Engineer: The target is a DUF6894 domain-containing protein from Methylobacterium: MARYRFHCTNGLECVFDARGADIRAAGRLPLRARRVAVDVMRALSDRTDWSEWQVSVHDLTGRRVMVQPFRQLVGDRPLAA

The starting antibody Fv, numbered sequentially along each chain, is: VH: QVQLQESGPGLVKPSETLSLTCSVSGGEFSGYLWTWIRQPPGKGLEWVGYIRDDGSANYNPSLKSRITISVAPSKNHFSLELTSMTAADTAVYYCARSEGENNREIAYWGQGTLVTVSS VL: DIVMTQSPVSLPVTPGEPASISCNSSQSSQQAGIHRVVDWYLQKPGQSPKLMIYLNILRDFGVPDRFSGSGSGTDFTLKISRVEAEDVGVYYCMQSTPTSTTFGPGTRVDIK

Predicted starting complex, target first:
């Protein structure tokens, strides 16, 4: 189990993850990234274009361990218009 | 590790066209932005433009009419042409790879090549 | 185009002391919970620029933890907790829009 931060960005703006989350195994990182992306899209529901947004996943030393594009999440749940 | 190397002439006559090539080795070519940045001697950095591996490009608005950036993915090259060169275009020219969207995280740079415009 | 400024223009430092470099952007203020971002580059004498900090706060691979970044609204800061001789050079901030990329004018850090 290790702690990770899930920042969302398009390279112009960022929603920083100040809390992070404890994740039991690295294989679970994609599921959490999807949840974080959905939460960001819901919180910023006035936005209609998420095509350049990604979840950037970092360990506590700041090292990037994974990048998850928002566009790859469409198959499980429709994006808000 | 990805490595980038600029090549081209170090001297260009006024009004002629600069042509530079960046050779990319040791990494993936697809999925990145390929960027040109220049630095006049003793001055700061200026973005020239970038190109995706699919050929779509964005150029610095102040230079846009004079820039052409091209990509040859099968050869791991991308190139810069800058027309109508003047003394103001004398600079070190860097090629680089951006890791993020919107030309962010420019993590890998060539060593740079000095281009001098003189008669 | 974005207008980027940096302060100070020149920063003489004593090894072992902290240093702080500011960058300001002409871009609009952020929404609550969402932040505009910059990257920071160091160009050591005679070398190509090197990415140091991205997304305001994240160190690139191999960057020592004495480097940190922060930002709020249009104001961004790079800090060095204990300056070392190898930290000498010109520091540039950089920001993008959908159509352009702009570097700040640079801050020269030198040993006193």
């Amino acid at each position: 189990m290790a702690r990770y931060r899930f920042h969302c960005t398009n390279g112009l703006e960022c929603v920083f993850d100040a809390r992070g989350a404890d994740i039991r195994a690295a294989g679970r990182l994609p599921l959490r990234a999807r949840r974080v992306a959905v939460d960001v899209m819901r919180a910023l529901s006035d936005r209609t274009d998420w095509s350049e947004w990604q979840v950037s996943v970092h360990d506590l030393t700041g090292r990037r361990v994974m990048v998850q594009p928002f566009r790859q999440l469409v198959g499980d749940r429709p994006l808000a218009a | 590790q990805v490595q980038l190397q600029e090549s081209g002439p170090g001297l260009v006559k006024p009004s002629e066209t600069l042509s530079l090539t960046c050779s990319v080795s040791g990494g993936e070519f697809s999925g990145y932005l390929w960027t040109w940045i220049r630095q006049p001697p003793g001055k700061g950095l200026e973005w020239v433009g970038y190109i995706r591996d699919d050929g779509s490009a964005n150029y610095n608005p102040s230079l846009k009419s004079r820039i052409t950036i091209s990509v040859a993915p099968s050869k791991n090259h991308f190139s810069l042409e800058l027309t109508s060169m003047t003394a103001a275009d004398t600079a070190v020219y860097y090629c680089a790879r951006s890791e993020g969207e919107n030309n962010r995280e420019i993590a890998y740079w060539g060593q740079g090549t000095l281009v001098t415009v003189s008669s | 185009d974005i207008v980027m400024t940096q302060s100070p223009v020149s920063l003489p430092v004593t090894p072992g002391e902290p240093a702080s470099i500011s960058c300001n952007s002409s871009q609009s203020s952020q929404q609550a919970g969402i932040h505009r971002v910059v990257d920071w580059y160091l160009q050591k004498p005679g070398q190509s620029p090197k990415l140091m900090i991205y997304l305001n706060i994240l160190r690139d691979f191999g960057v020592p933890d004495r480097f940190s970044g922060s930002g709020s609204g249009t104001d961004f800061t790079l800090k060095i907790s204990r300056v070392e001789a190898e930290d000498v050079g010109v520091y540039y901030c950089m920001q993008s829009t959908p159509t352009s990329t702009t570097f700040g004018p640079g801050t020269r850090v030198d040993i006193k």

Analyst: All structures and binding effects here are computed predictions, with no experimental measurements behind them.

Engineer: What does the VL L55Y swap do?

Analyst: It ranks far worse. In the parent sequence, this CDR-L2 leucine rests against target T9. With tyrosine, no reliable binding arrangement emerges, so there are no new contacts to read. The larger, polar-tipped ring may not fit there.

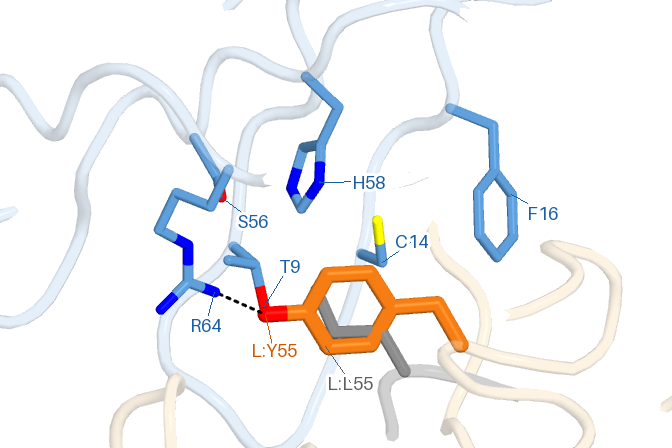
VL L55Y near target T9, C14 and F16, with the old side chain gray, the new one orange and target residues blue. The close-ups each come from a single predicted structure, whose polar contacts are dashed; only those that persist from model to model count as bonds in the text.

Engineer: And VL Q31K?

Analyst: The ranking is essentially unchanged. This CDR-L1 glutamine hydrogen-bonds to target R47, whereas lysine forms a salt bridge with target D46. One polar contact seems to offset the other, and the parent sequence stays.

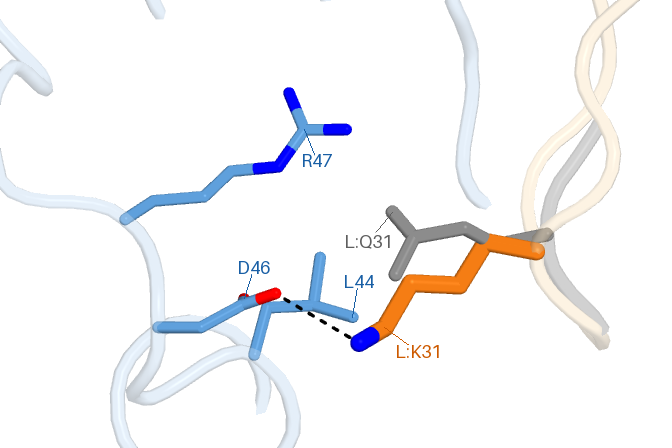
VL Q31K with target L44, D46 and R47.

Engineer: What about VL L55A?

Analyst: It is predicted to impair binding severely, and the complex again cannot be placed reliably. Alanine removes most of the side chain that meets target T9. Since larger and smaller residues both fare badly, I infer that the spot needs something close to leucine's shape.

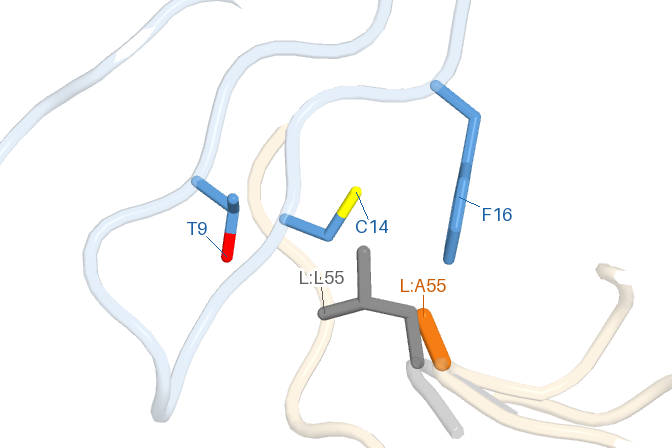
VL L55A beside target T9, C14 and F16.

Engineer: How do VL G33W, H35V and N56A fare together?

Analyst: That variant ranks much worse, with no dependable docking geometry. In the parent's CDR-L1, G33 grazes target C14 and V15, while H35 pairs its backbone with target C14 and leans on F16. N56, in CDR-L2, only brushes target F16. Replacing glycine with tryptophan could distort the loop, but no swap can be singled out.

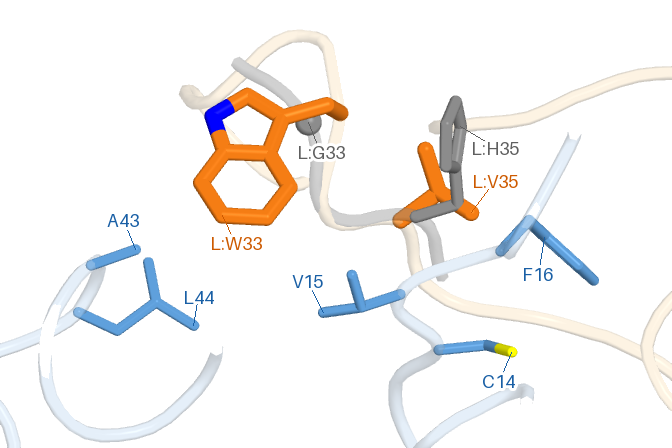
VL H35V and G33W near target C14, V15 and F16.

Engineer: And VL Q31I, I34K and T97Y?

Analyst: Predicted binding falls sharply. Isoleucine at VL 31 loses the hydrogen bond to target R47 and finds no stable partner. At VL 34, also in CDR-L1, lysine keeps target E13, gives up V15, reaches L44 and W53, and hydrogen-bonds to T48. CDR-L3 position 97 skims target L12 either way, and framework VL Y54 loses target R64. A charge among hydrophobic neighbors may be costly, though the effects are entangled.

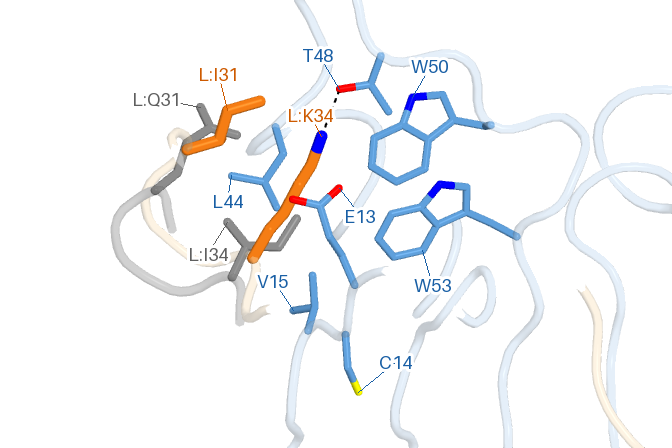
VL I34K and Q31I with target E13, V15, L44, T48 and W53.

Engineer: What happens with VL H35Q alone?

Analyst: It ranks better and becomes the parent sequence. Glutamine keeps both the backbone hydrogen bond to target C14 and the contact with F16, so these contacts don't explain the gain.

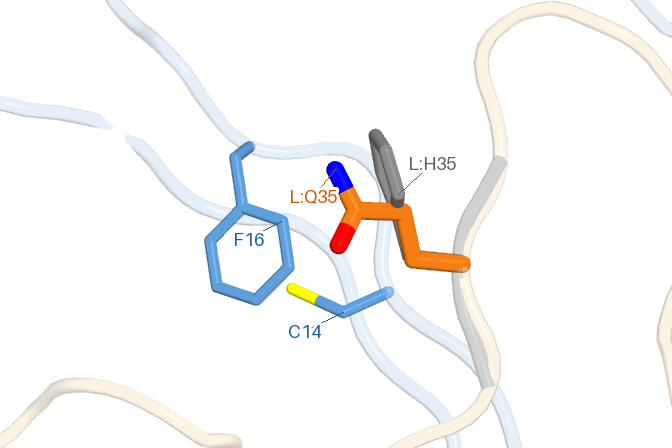
VL H35Q beside target C14 and F16.

Engineer: What about VL Q31V, I34F and Q35H?

Analyst: The combination ranks far worse. VL Q31 now touches target L44 and hydrogen-bonds to D46 and R47, while valine merely grazes R47. Phenylalanine at VL 34 retains target E13, V15 and W53 and adds L44, R47 and W50. Histidine at VL 35 keeps the same contacts but undoes the earlier favorable swap. The lost hydrogen bonds may also matter, and the wider aromatic contact does not rescue the variant.

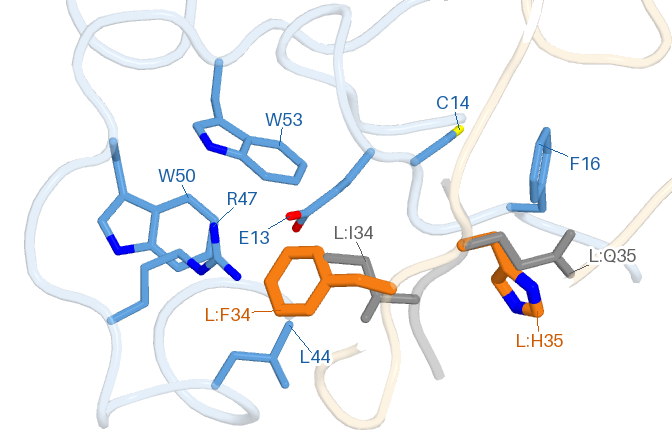
VL I34F and Q35H with target C14, F16, L44, W50 and W53.

Engineer: And VL R36Y?

Analyst: It is predicted to impair binding. The CDR-L1 arginine lies against target E13, and tyrosine contacts L12 as well. Around it, VH N102 loses target L12 while VL Q95 gains it, and VL I34 trades target V15 and W53 for L44. The ring may be displacing its neighbors.

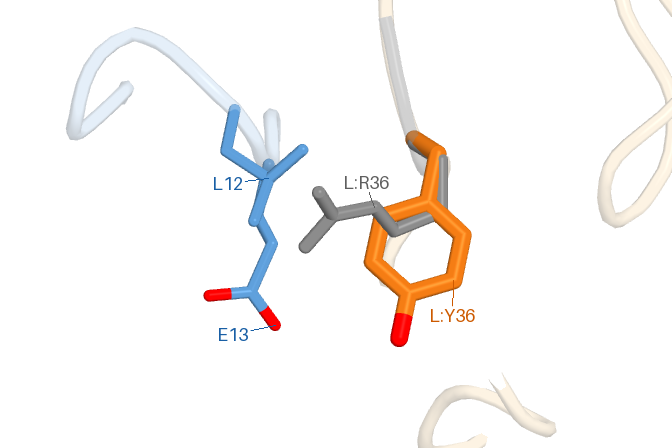
VL R36Y next to target L12 and E13.

Engineer: How does VL R36A compare?

Analyst: It ranks level with the parent sequence, which is kept. Alanine makes only glancing contact with target L12 and E13. Arginine therefore seems to contribute little, and tyrosine's penalty more likely comes from the added ring.

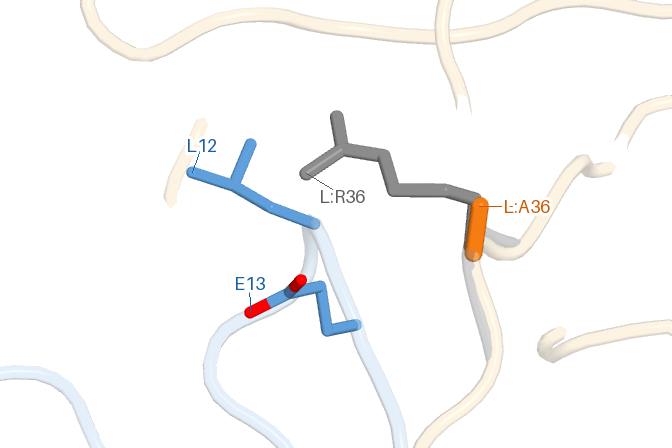
VL R36A next to target L12 and E13.

Engineer: What does VL N56L do?

Analyst: This variant ranks worse. Leucine turns a faint touch on target F16 into real packing, and VL I34, Q95 and P98 gain contacts. However, CDR-H3 loses the hydrogen bonds from VH N102 and R104 to the target backbone at N10 and G11, along with N102's contact with target L12. Those losses plausibly outweigh the gains.

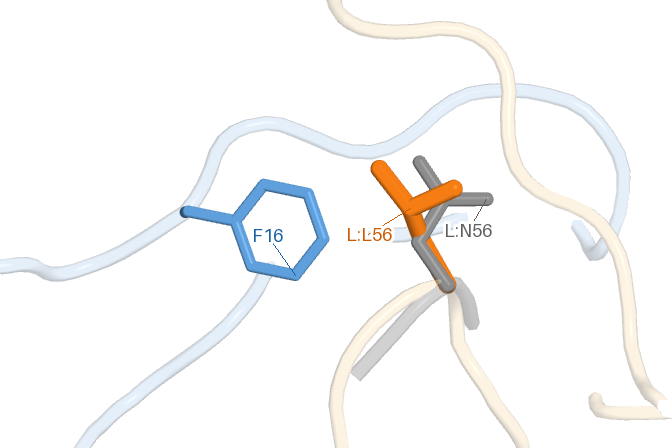
VL N56L beside target F16.

Engineer: And VL L58N, S96N and T97V?

Analyst: Together they are predicted to weaken binding. In CDR-L2, asparagine keeps leucine's contact with target H58 and adds a hydrogen bond to it. The CDR-L3 positions, 96 and 97, remain peripheral near target L12. VH N103 gains hydrogen bonds to target Q54 and R64, but CDR-H3 suffers the same losses at target N10, G11 and L12. That shift may be the cost, though its source is unclear.

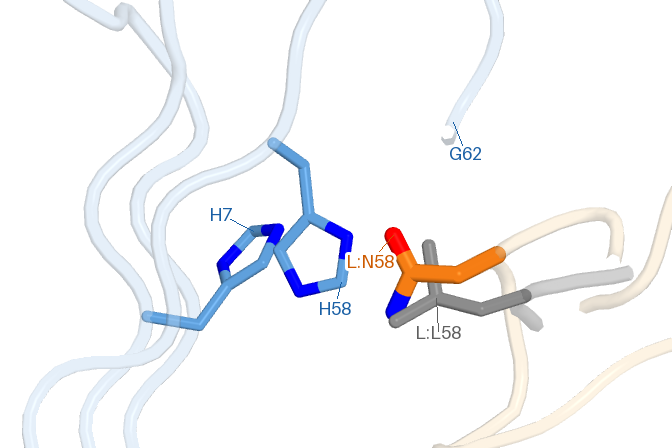
VL L58N with target H7, H58 and G62.

Engineer: What about VL V37P?

Analyst: It ranks far below the parent sequence, and the model finds no convincing bound arrangement. This CDR-L1 valine contacts target L12 and F16 and forms a backbone hydrogen bond with L12. Proline lacks an amide hydrogen and constrains the backbone, so it probably disrupts that pairing.

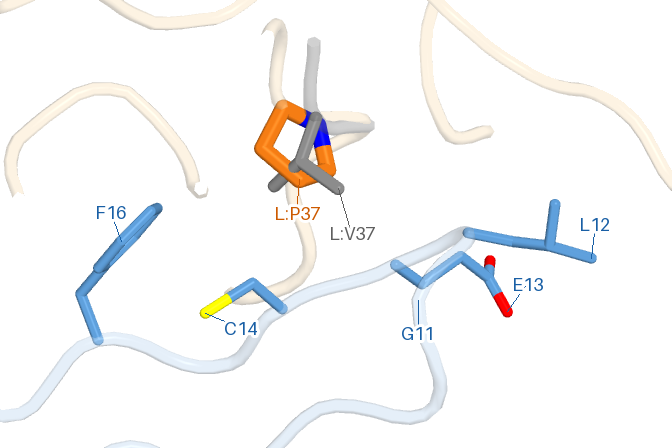
VL V37P near target L12, E13, C14 and F16.

Engineer: And VL L58F?

Analyst: It is predicted to improve binding and is carried forward. Where the parent's leucine contacts only target H58, phenylalanine also reaches H7, F16 and G62. A flat ring appears to suit this aromatic patch.

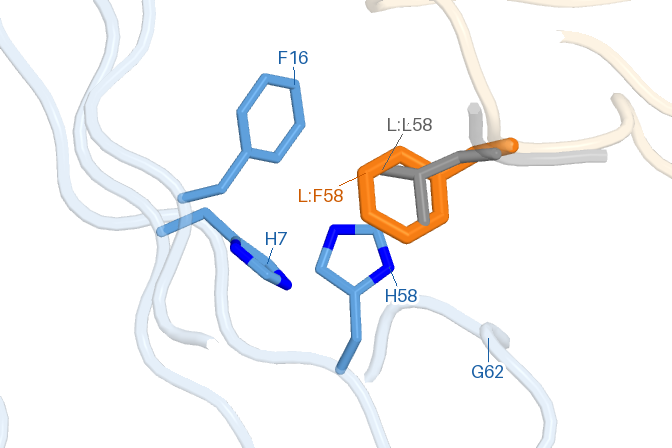
VL L58F with target H7, F16, H58 and G62.

Engineer: How do VH N102F, VH N103D and VL I57M fare?

Analyst: The variant ranks better and becomes the parent sequence. In CDR-H3, VH N102 gives up hydrogen bonds to target N10 and E52 and contact with L12, and phenylalanine instead lies against target E52 and P69. VH 103, previously without a stable partner, now hydrogen-bonds to target Q54 and forms a salt bridge with R64. In CDR-L2, methionine keeps isoleucine's contact with target F16.

Nearby, VH R104 gains target L12 and a salt bridge with E52, VH E101 no longer sits against that like-charged glutamate, and VL Y54 loses target R64. Better charge matching is a plausible explanation, but the credit belongs to the swaps as a set.

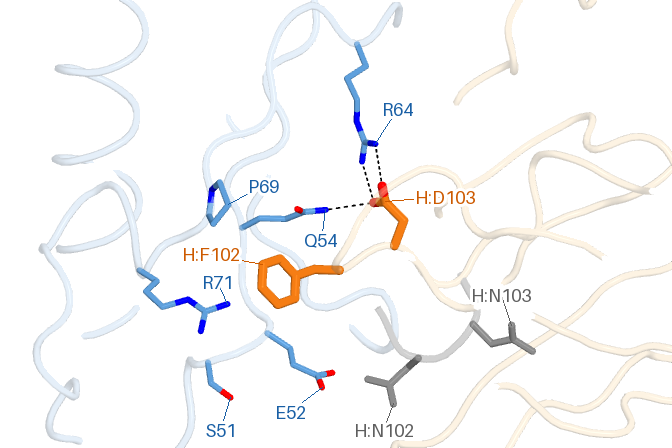
VH N102F and N103D near target E52, Q54, R64 and P69, with the old binder overlaid on the new pose.

Engineer: What does VH R104S do?

Analyst: Predicted binding is greatly impaired. The CDR-H3 arginine lies along target G11 and L12 and pairs with E52, while serine only hydrogen-bonds to the G11 backbone. VH F102 picks up target G11 and W53, and VL I34 exchanges target V15 for L44. Apparently none of that replaces arginine's reach and charge.

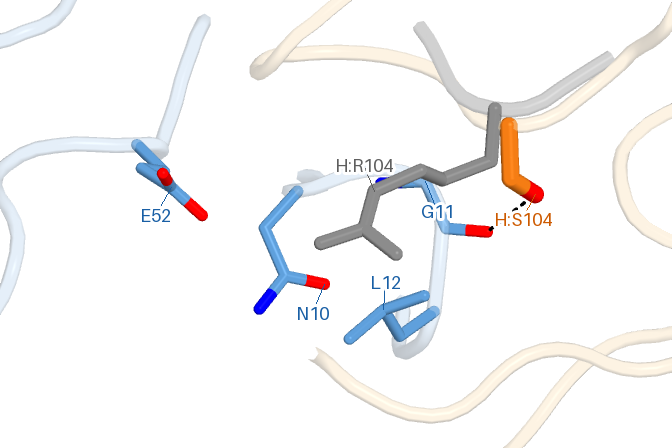
VH R104S with target G11, L12 and E52.

Engineer: And VL F58W?

Analyst: It ranks much worse. Tryptophan keeps target H7, H58 and G62 but loses F16, while VL I34 shifts from target V15 and W53 to L44. The larger ring system probably cannot settle where phenylalanine does.

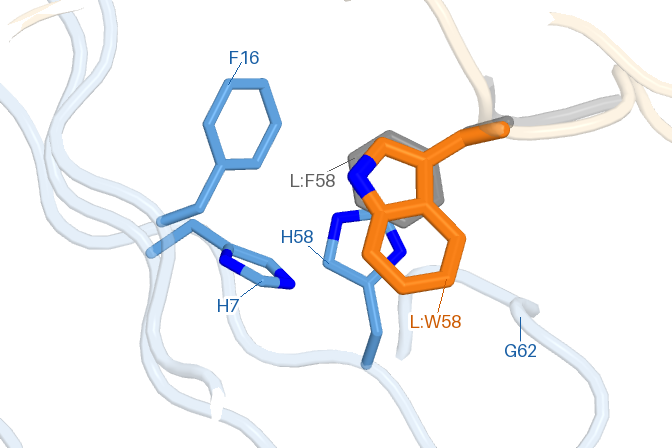
VL F58W with target H7, F16, H58 and G62.

Engineer: Which design comes out best overall?

Analyst: The one carrying VL H35Q, I57M and L58F with VH N102F and N103D. It ranks far better than the start, and its interface is predicted with confidence. Its sequence is: VH: QVQLQESGPGLVKPSETLSLTCSVSGGEFSGYLWTWIRQPPGKGLEWVGYIRDDGSANYNPSLKSRITISVAPSKNHFSLELTSMTAADTAVYYCARSEGEFDREIAYWGQGTLVTVSS VL: DIVMTQSPVSLPVTPGEPASISCNSSQSSQQAGIQRVVDWYLQKPGQSPKLMIYLNMFRDFGVPDRFSGSGSGTDFTLKISRVEAEDVGVYYCMQSTPTSTTFGPGTRVDIK

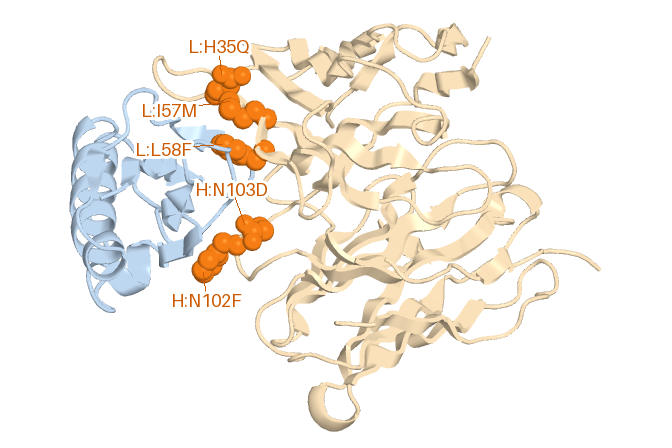
The final complex, with the target pale blue, the binder pale orange and side chains that differ from the start as orange spheres.

Engineer: So what does this target want from a binder?

Analyst: The predictions favor a CDR-L1 backbone paired with target L12 and C14, through valine at VL 37 and glutamine at VL 35. Alongside, the preferred design keeps hydrophobic VL I34 against target V15 and W53, and a polar residue at VL 31 near target D46 and R47. In CDR-L2, fit matters: leucine at VL 55 against target T9, and phenylalanine at VL 58 among target H7, F16 and H58.

On VH, the predictions favor complementary charges, above all R104 against target E52. VH D103 meets target R64, with F102 against target P69, although those swaps are only assessed together. The final model also pairs VH R52 with target E52 and VH E101 with target R71.

The swaps to avoid, as modelled, are tyrosine or alanine at VL 55, proline at VL 37, tyrosine at VL 36, leucine at VL 56, tryptophan at VL 58 and serine at VH 104. An added local contact is worth little if it unseats another loop.